Mutating a minibinder against a DALR anticodon-binding domain

The target was the DALR anticodon-binding domain-containing protein from Oenococcus oeni.

Target sequence: TGVTFVDEEACPIVSRLSAYPEMIKRAWQLREPSIVAKYLLSLARDFNSYYAHTKILVNNEKMQSRLSLVQGVCSVLKSGLNLLGVSAPNQM

Starting binder sequence: MPDPRDIIRRLLRRIIRLLQELLRVMQAEALEAQAGGGSPEERRRRRRRYRRLRRRIIRELQREIRRVERDLRRLMRERA

Co-folded model of the target and the binder:
Amino acid sequence: TGVTFVDEEACPIVSRLSAYPEMIKRAWQLREPSIVAKYLLSLARDFNSYYAHTKILVNNEKMQSRLSLVQGVCSVLKSGLNLLGVSAPNQM
Amino acid sequence: MPDPRDIIRRLLRRIIRLLQELLRVMQAEALEAQAGGGSPEERRRRRRRYRRLRRRIIRELQREIRRVERDLRRLMRERA
């Protein structure tokens, strides 16, 4: 799995990443795009804390899973920002 | 040679600040929309100003995130 050798410190990030589809569904249903922005802020904060406390660049058996985690975080951040950048029509 | 961890940390802190600013802008827009007021034309101008500001912040965020992704992938490959 993408989490076979995930550090215990990465658990908050893994949990948040897995919740992304449901967060989007909720933001869509409630028509509250700030839900997306709040989620992205929380994800960035979780990753920053993980990066500060984890030797992510150490070449060991966990390096591949950490790379996957980084790619997942960046992918979700970019996806959420893209959705926030899609404009509603000029009306209203 | 600068410590690669310090470089990435600075980028992440900048991303966090930009996300905080984005959220503040979106919240301000929502509050002003709830308060109402102004002609339809004034409301349209306000919406356009907020949209431009949001888009500018989002573009900067996308650039910074791409930098983090690129730099970490490079650094990890160099250590593999």
């Amino acid at each position: 799995t993408g989490v076979t050798f995930v550090d215990e410190e990465a658990c908050p990030i893994v949990s948040r990443l897995s919740a992304y589809p449901e967060m989007i569904k909720r933001a869509w249903q409630l028509r509250e795009p700030s839900i997306v922005a709040k989620y992205l802020l929380s994800l960035a904060r979780d990753f920053n804390s993980y990066y500060a406390h984890t030797k992510i660049l150490v070449n060991n058996e966990k390096m591949q899973s950490r790379l996957s985690l980084v790619q997942g975080v960046c992918s979700v951040l970019k996806s959420g920002l893209n959705l926030l950048g899609v404009s509603a029509p000029n009306q209203m | 040679m600068p410590d690669p961890r310090d470089i990435i940390r600075r980028l992440l802190r900048r991303i966090i600040r930009l996300l905080q600013e984005l959220l503040r802008v979106m919240q301000a827009e929502a509050l002003e929309a709830q308060a109402g007021g102004g002609s339809p034309e004034e409301r349209r101008r306000r919406r356009r100003r907020y949209r431009r500001l949001r888009r500018r912040i989002i573009r900067e965020l996308q650039r910074e995130i791409r930098r983090v992704e690129r730099d970490l992938r490079r650094l990890m490959r160099e250590r593999a």

Every structure and binding outcome described here was predicted by computer, not measured.

Variant 1. Arg5→Met/Arg9→Asn, both in the binder's first helix, ranked far worse than the starting design, which remained the baseline. Met5 gained side-chain contact and a backbone hydrogen bond with target Tyr51. Asn9 also touched that ring, but lacked arginine's hydrogen bond to target Asn48 and its contact with Ala52. The shorter reach may have been costly, though the two mutations could not be judged separately.

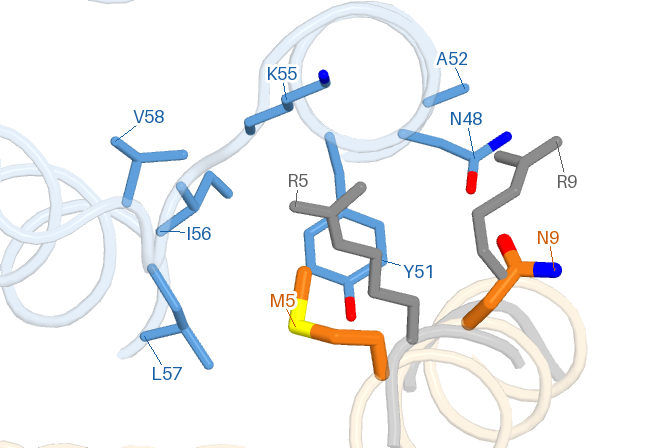
Binder Arg5→Met and Arg9→Asn near target Asn48, Tyr51, Ala52 and Leu57, with old side chains gray, new ones orange and target residues blue. Each close-up shows one of several predicted models, with close polar atoms joined by dashes; the text goes by what most predictions agree on, which may be fewer bonds.

Variant 2. Arg9→Asn/Leu75→Trp was predicted to weaken binding greatly. In the baseline, Arg9 met target Asn48, Tyr51 and Ala52, while Leu75, in the second helix, rested against target Leu57. The mutated binder could not be placed reliably, so its contacts were unknown. Shortening one side chain and enlarging the other may have disturbed this end of the interface.

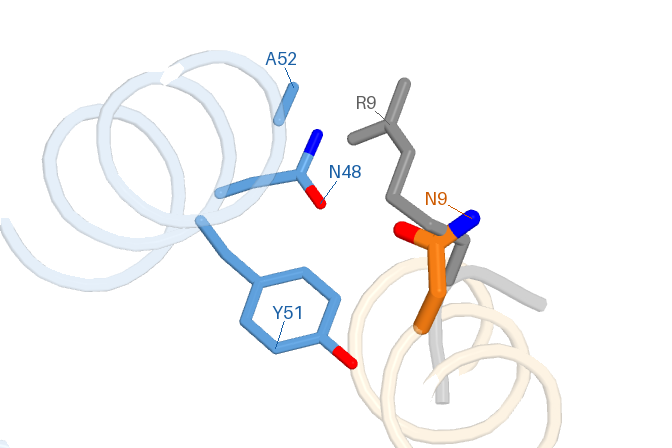
Binder Arg9→Asn beside target Asn48, Tyr51 and Ala52.

Variant 3. With Arg9→Tyr/Arg47→Glu, the design ranked far worse. Tyr9 kept contact with target Tyr51 but not with Asn48 or Ala52, suggesting that a rigid ring was a poor substitute for flexible, charged arginine. The charge reversal at position 47, in the second helix, removed only a glancing contact with target Asn90. A new backbone hydrogen bond from binder Arg5 to target Tyr51 did not compensate.

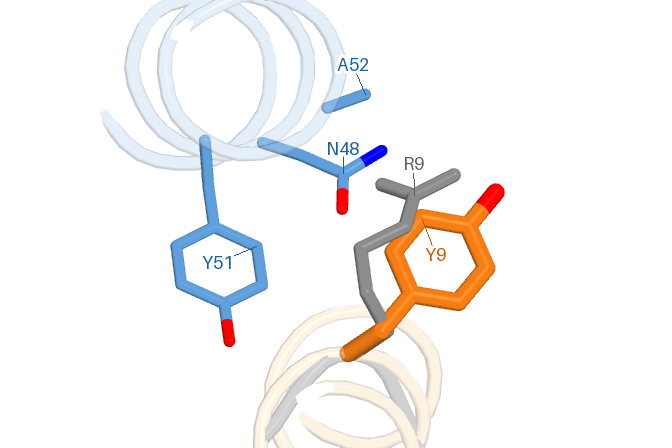
Binder Arg9→Tyr with target Asn48, Tyr51 and Ala52.

Variant 4. Ile16→Phe/Arg55→Gln ranked far worse than the baseline. Ile16, midway along the first helix, had fitted against target Ala44, Arg45 and Asn48. Phenylalanine traded Asn48 for Leu41, and binder Arg9 lost its hold on target Asn48 and Ala52, as though the ring had nudged the helix. In the second helix, position 55 merely exchanged a faint contact with target Gly85 for one with Pro89.

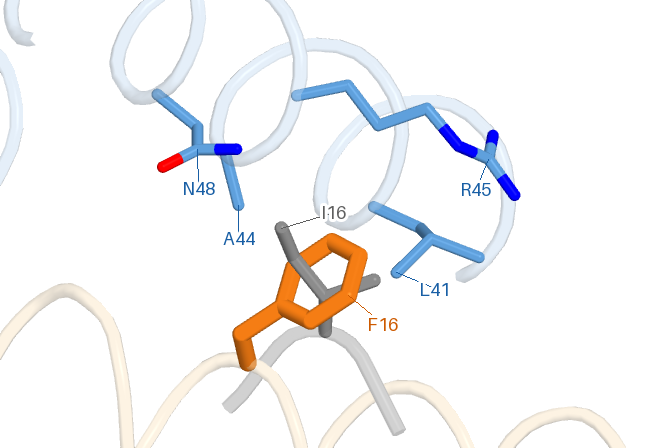
Binder Ile16→Phe among target Leu41, Ala44, Arg45 and Asn48.

Variant 5. Tyr50→Phe/Leu72→Ile, both in the second helix, ranked better and became the baseline. Neither ring at position 50 had a lasting contact with the target. Leu72 had touched target Tyr51 and Val70; isoleucine kept Val70, while binder Arg5 settled against Tyr51. Different branching may have improved the fit while preserving hydrophobicity, but the contacts did not clearly explain the gain.

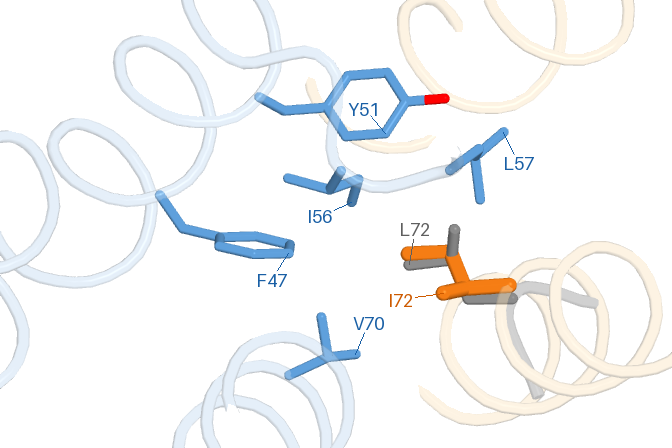
Binder Leu72→Ile near target Phe47, Tyr51 and Val70.

Variant 6. Met26→Trp/Arg79→Tyr was predicted to weaken binding. Trp26, in the first helix, retained methionine's contacts with target Pro33, Ser34 and Ala37 and added Leu84. Near the binder's C-terminus, Tyr79 stayed on target Leu57 but lost the backbone hydrogen bond to Asn59. Binder Leu23 gained contacts while Ile58, Ile65 and Met76 lost some, so the first helix may have gained at the second's expense.

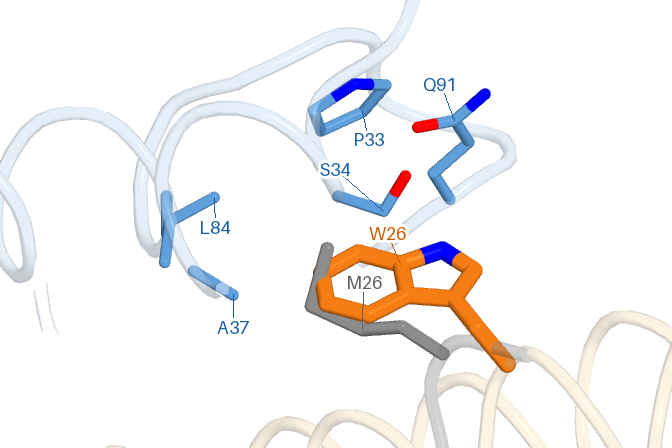
Binder Met26→Trp beside target Pro33, Ser34, Ala37 and Leu84.

Variant 7. The pair Ile8→Asn/Arg79→Phe ranked far worse. Ile8, in the first helix, had offered a hydrophobic surface to target Tyr51, which polar asparagine only grazed. Phe79 met target Met63 in place of Leu57 and Asn59, and binder Met76 lost target Ile56, Met63 and Arg66. Both helices thus seemed to loosen at this end.

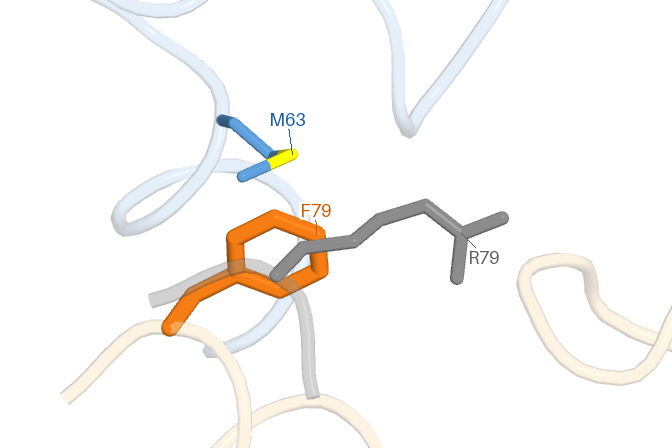
Binder Arg79→Phe near target Met63, with the old binder overlaid on the new pose.

Variant 8. For Leu12→Glu/Ile65→Glu, the prediction was much weaker binding. Leu12 in the first helix had nestled against target Phe47, Asn48 and Tyr51, and Ile65 in the second against target Cys74, Leu77 and Lys78. Glu12 scarcely reached Asn48, and Glu65 kept only Lys78. The binder shifted, and its Arg5 and Arg9 lost contacts too. Burying a carboxylate means stripping away its water, a likely penalty in these largely hydrophobic patches.

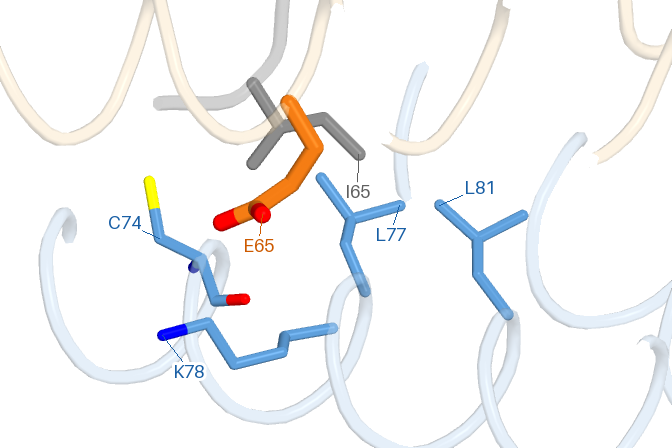
Binder Ile65→Glu with target Cys74, Leu77, Lys78 and Leu81.

Variant 9. Arg5→Ala/Arg66→Trp was predicted to strengthen binding, and both mutations were carried forward. Arg5 had lain against target Tyr51, which alanine only brushed. In the second helix, Arg66 had been marginally in touch with target Lys78, whereas tryptophan had no stable partner on the target. Contacts did not account for the improvement, although removing positive charge from this arginine-rich binder may have eased repulsion.

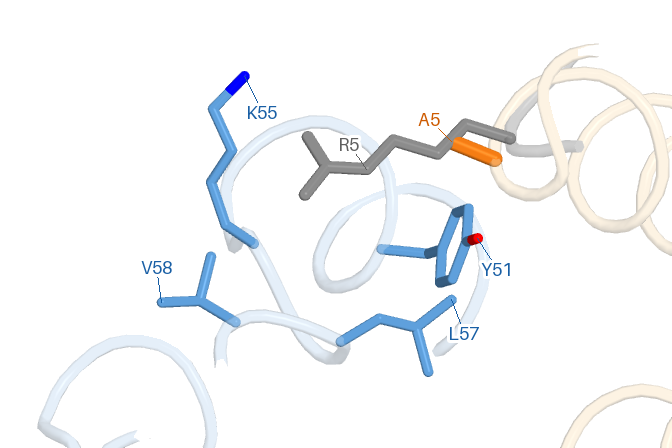
Binder Arg5→Ala near target Tyr51, Lys55, Leu57 and Val58.

Variant 10. Arg9→Gln/Leu75→Asp ranked far worse than the new baseline. Gln9 preserved arginine's contacts with target Tyr51 and Ala52 and added hydrogen bonds to the side chain and backbone of Asn48, which Arg9 no longer bonded in this baseline. Asp75 remained against target Leu57, putting a charge where leucine had been a hydrophobic match. That mismatch, or the loss of arginine itself, may have outweighed the new bonds.

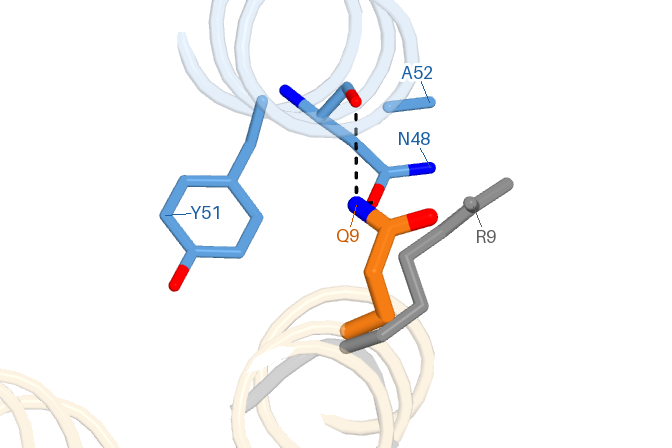
Binder Arg9→Gln beside target Asn48, Tyr51 and Ala52.

Variant 11. Arg54→Leu/Glu69→Trp, both in the second helix, was predicted to weaken binding sharply. Leu54 exchanged a slight contact with target Leu84 for a fuller one with Pro89. Trp69 kept target Cys74 and spread over Leu67, Val70 and Gln71, but gave up glutamate's salt bridge to Lys78. Binder Met26 also lost target Ala37. The added surface may have been worth less than the charge pair.

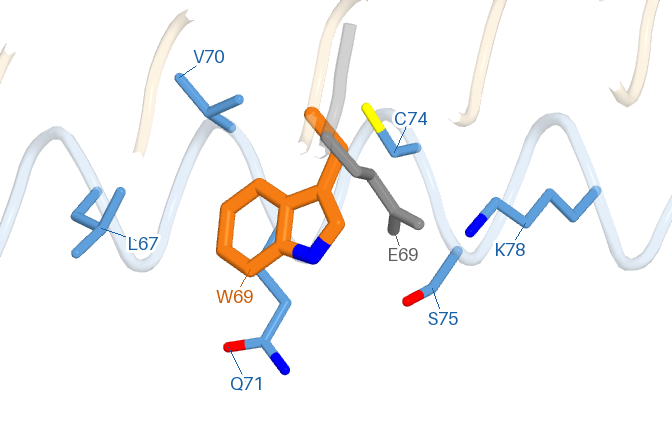
Binder Glu69→Trp among target Leu67, Val70, Gln71, Cys74 and Lys78.

Variant 12. The design carrying Leu23→Phe/Arg54→Thr ranked far worse. Phe23, in the first helix, kept leucine's contacts with target Ser34 and Lys38 and took over Ala37 from binder Met26. Thr54 lost arginine's light touch on target Leu84, while binder Ala5 gained a backbone hydrogen bond to target Tyr51. Crowding by the ring was possible, but these small changes left so large a drop unexplained.

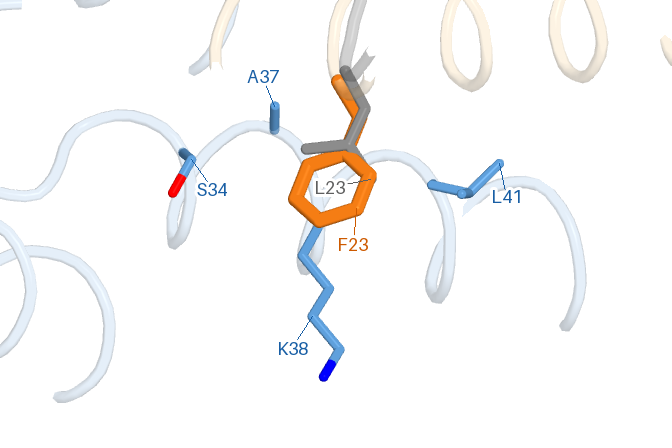
Binder Leu23→Phe with target Ser34, Ala37, Lys38 and Leu41.

Variant 13. Leu19→Trp/Gln62→Ile was predicted to weaken binding severely. Leu19 in the first helix had sat against target Leu40 and Leu41, and Gln62 in the second had hydrogen-bonded to target Asn82. No dependable arrangement of the new complex emerged. Tryptophan may have been too large for a site that suited leucine, but there were no new contacts to check this against.

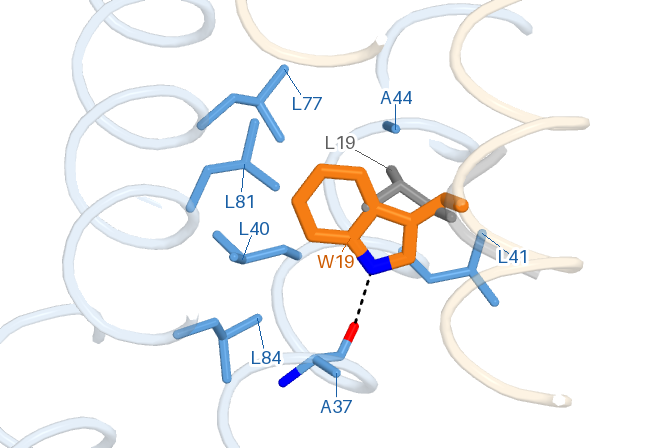
Binder Leu19→Trp near target Leu40, Leu41, Leu77 and Leu81.

Variant 14. Ile8→Tyr/Leu19→Phe ranked far worse. Tyr8 kept target Tyr51 and reached Leu57, which binder Arg79 no longer lay against. Phe19 added target Ala44, Leu77 and Leu81 to Leu40 and Leu41, and binder Leu23 and Val68 gained contacts too. Touching more of the target did not mean fitting better, perhaps because the rings strained an already close interface.

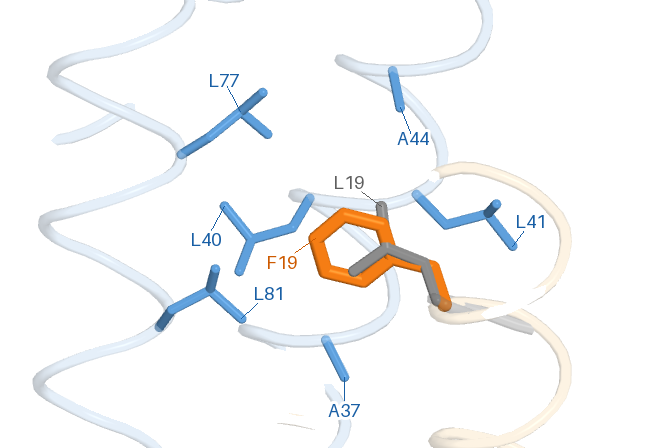
Binder Leu19→Phe among target Leu40, Leu41, Ala44, Leu77 and Leu81.

Variant 15. With Gln62→Leu/Leu75→Ala, the design ranked better and replaced the baseline. Leu62 gave up the hydrogen bond to target Asn82 and lay against Lys78 and Leu81, plausibly a good match for their hydrocarbon portions. Ala75 still touched target Leu57 despite its smaller size. Both new residues were nonpolar and well suited to a helix, and either could have supplied the gain.

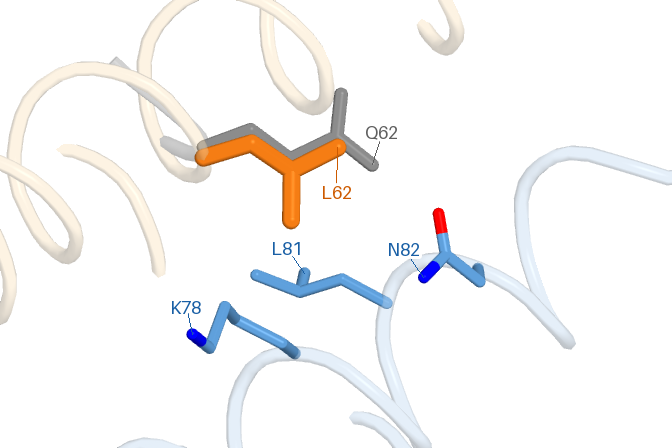
Binder Gln62→Leu beside target Lys78, Leu81 and Asn82.

Variant 16. Ile8→Met/Leu62→Phe was predicted to weaken binding considerably. Met8 still met target Tyr51, and Phe62 still met target Lys78 and Leu81. Elsewhere, binder Val68 and Ile72 gained contacts, but Arg55 lost its hydrogen bond to the backbone of target Gly85, and binder Ala75 and Met76 parted from target Leu57 and Met63, respectively. Altered side-chain shapes may have changed how the second helix sat.

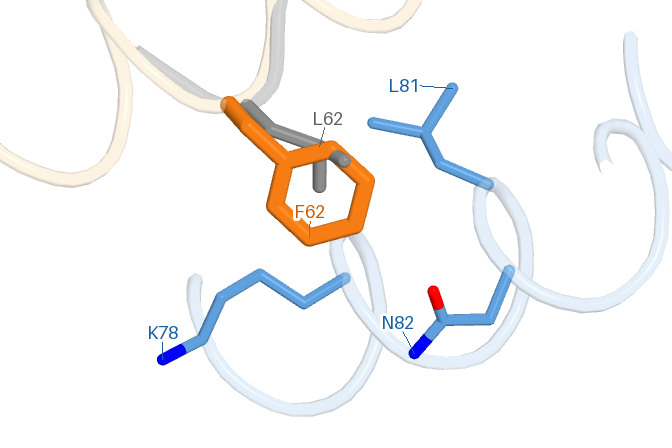
Binder Leu62→Phe with target Lys78, Leu81 and Asn82.

Variant 17. Arg54→Tyr/Ile58→Met, both in the second helix, ranked far worse. Tyr54 maintained arginine's hydrogen bond to the backbone of target Leu84. Ile58 had spanned target Leu81 and Leu84, whereas methionine touched only Leu81. Binder Met26 also lost Leu84, and binder Arg55 lost its bond to target Gly85. Looser packing around Leu84 was a plausible cause.

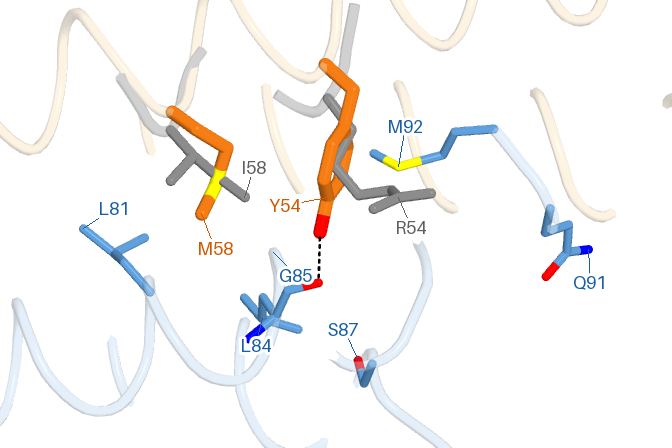
Binder Arg54→Tyr and Ile58→Met near target Leu81, Leu84 and Gly85.

Variant 18. Ile58→Trp/Ile65→Trp gave much weaker predicted binding. Trp58 kept target Leu84, added Gly85 and replaced side-chain packing against Leu81 with a hydrogen bond to its backbone. Trp65 added target Leu81 to Cys74, Leu77 and Lys78. On the binder's other helix, Arg9 and Leu23 gained contacts, but Leu12 lost target Tyr51 and Met26 lost target Ala37 and Leu84. The large rings may have unseated that helix.

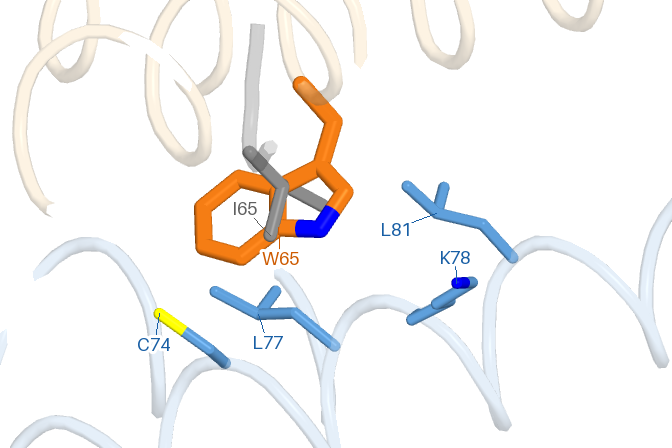
Binder Ile65→Trp among target Cys74, Leu77, Lys78 and Leu81.

Variant 19. Gly36→Pro/Arg79→Ala left the ranking essentially unchanged and was not kept. Position 36, in the binder's loop, had no persistent target contact in either form. Arg79 had lain against target Leu57 and Met63, with hydrogen bonds to Leu57 and Asn59, and alanine only skimmed these residues. Binder Arg9 regained target Ala52. The terminal contacts may have mattered little, or their loss may have been offset.

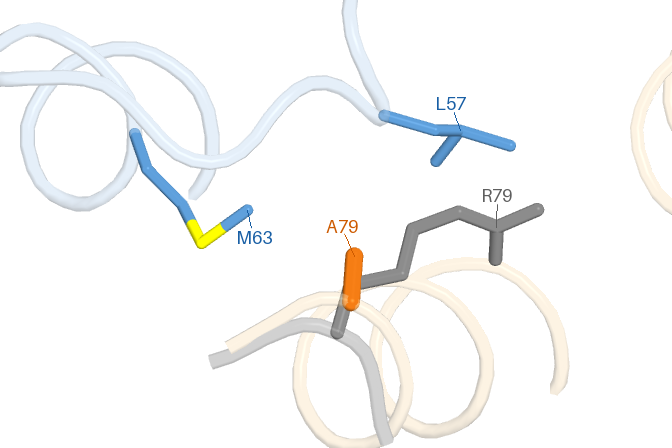
Binder Arg79→Ala beside target Leu57 and Met63.

The best design was variant 15, which carried Arg5→Ala/Tyr50→Phe/Gln62→Leu/Arg66→Trp/Leu72→Ile/Leu75→Ala. It ranked far better than the start, and its interface was predicted with confidence.

Final binder sequence: MPDPADIIRRLLRRIIRLLQELLRVMQAEALEAQAGGGSPEERRRRRRRFRRLRRRIIRELLREIWRVERDIRRAMRERA

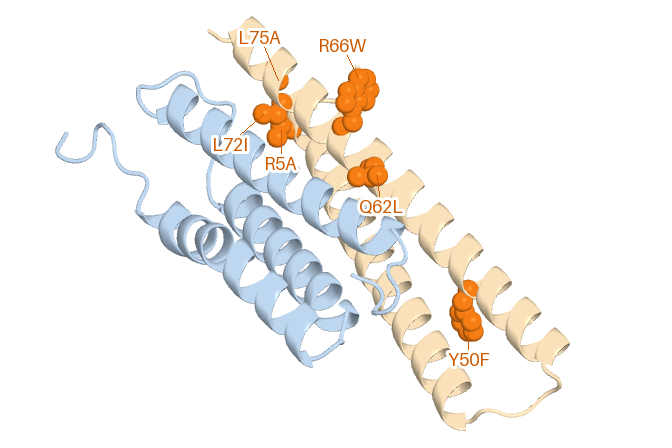
The final complex, with the target pale blue, the binder pale orange and side chains that differ from the start shown as orange spheres.

Overall, the predictions favored two helices presenting mostly medium-sized aliphatic side chains. On the first, binder Ile8 and Leu12 covered target Tyr51, Ile16 met target Ala44, Arg45 and Asn48, Leu19 met target Leu40 and Leu41, and Leu23 and Met26 lay along the target from Pro33 to Lys38. On the second, binder Ile58, Leu61, Leu62, Ile65 and Ile72 followed the largely hydrophobic strip from target Val70 to Leu84. Alanine sufficed at binder positions 5 and 75.

Among the binder's polar residues, the predictions favored keeping Arg9 beside target Tyr51, Glu69 paired with target Lys78, and Arg54 and Arg55 within hydrogen-bonding reach of the target backbone at Leu84 and Gly85. Binder Arg79 appeared more dispensable.

The predictions disfavored designs with acidic residues at binder positions 12, 65 or 75, or aromatic rings in place of the aliphatic side chains lining the interface, even when the rings added contacts. Because mutations came in pairs, these preferences remained inferences for any single position. Across the series, modest changes of shape and changes at the edge of the interface accompanied the predicted gains, while extra contacts and hydrogen bonds alone were an unreliable guide.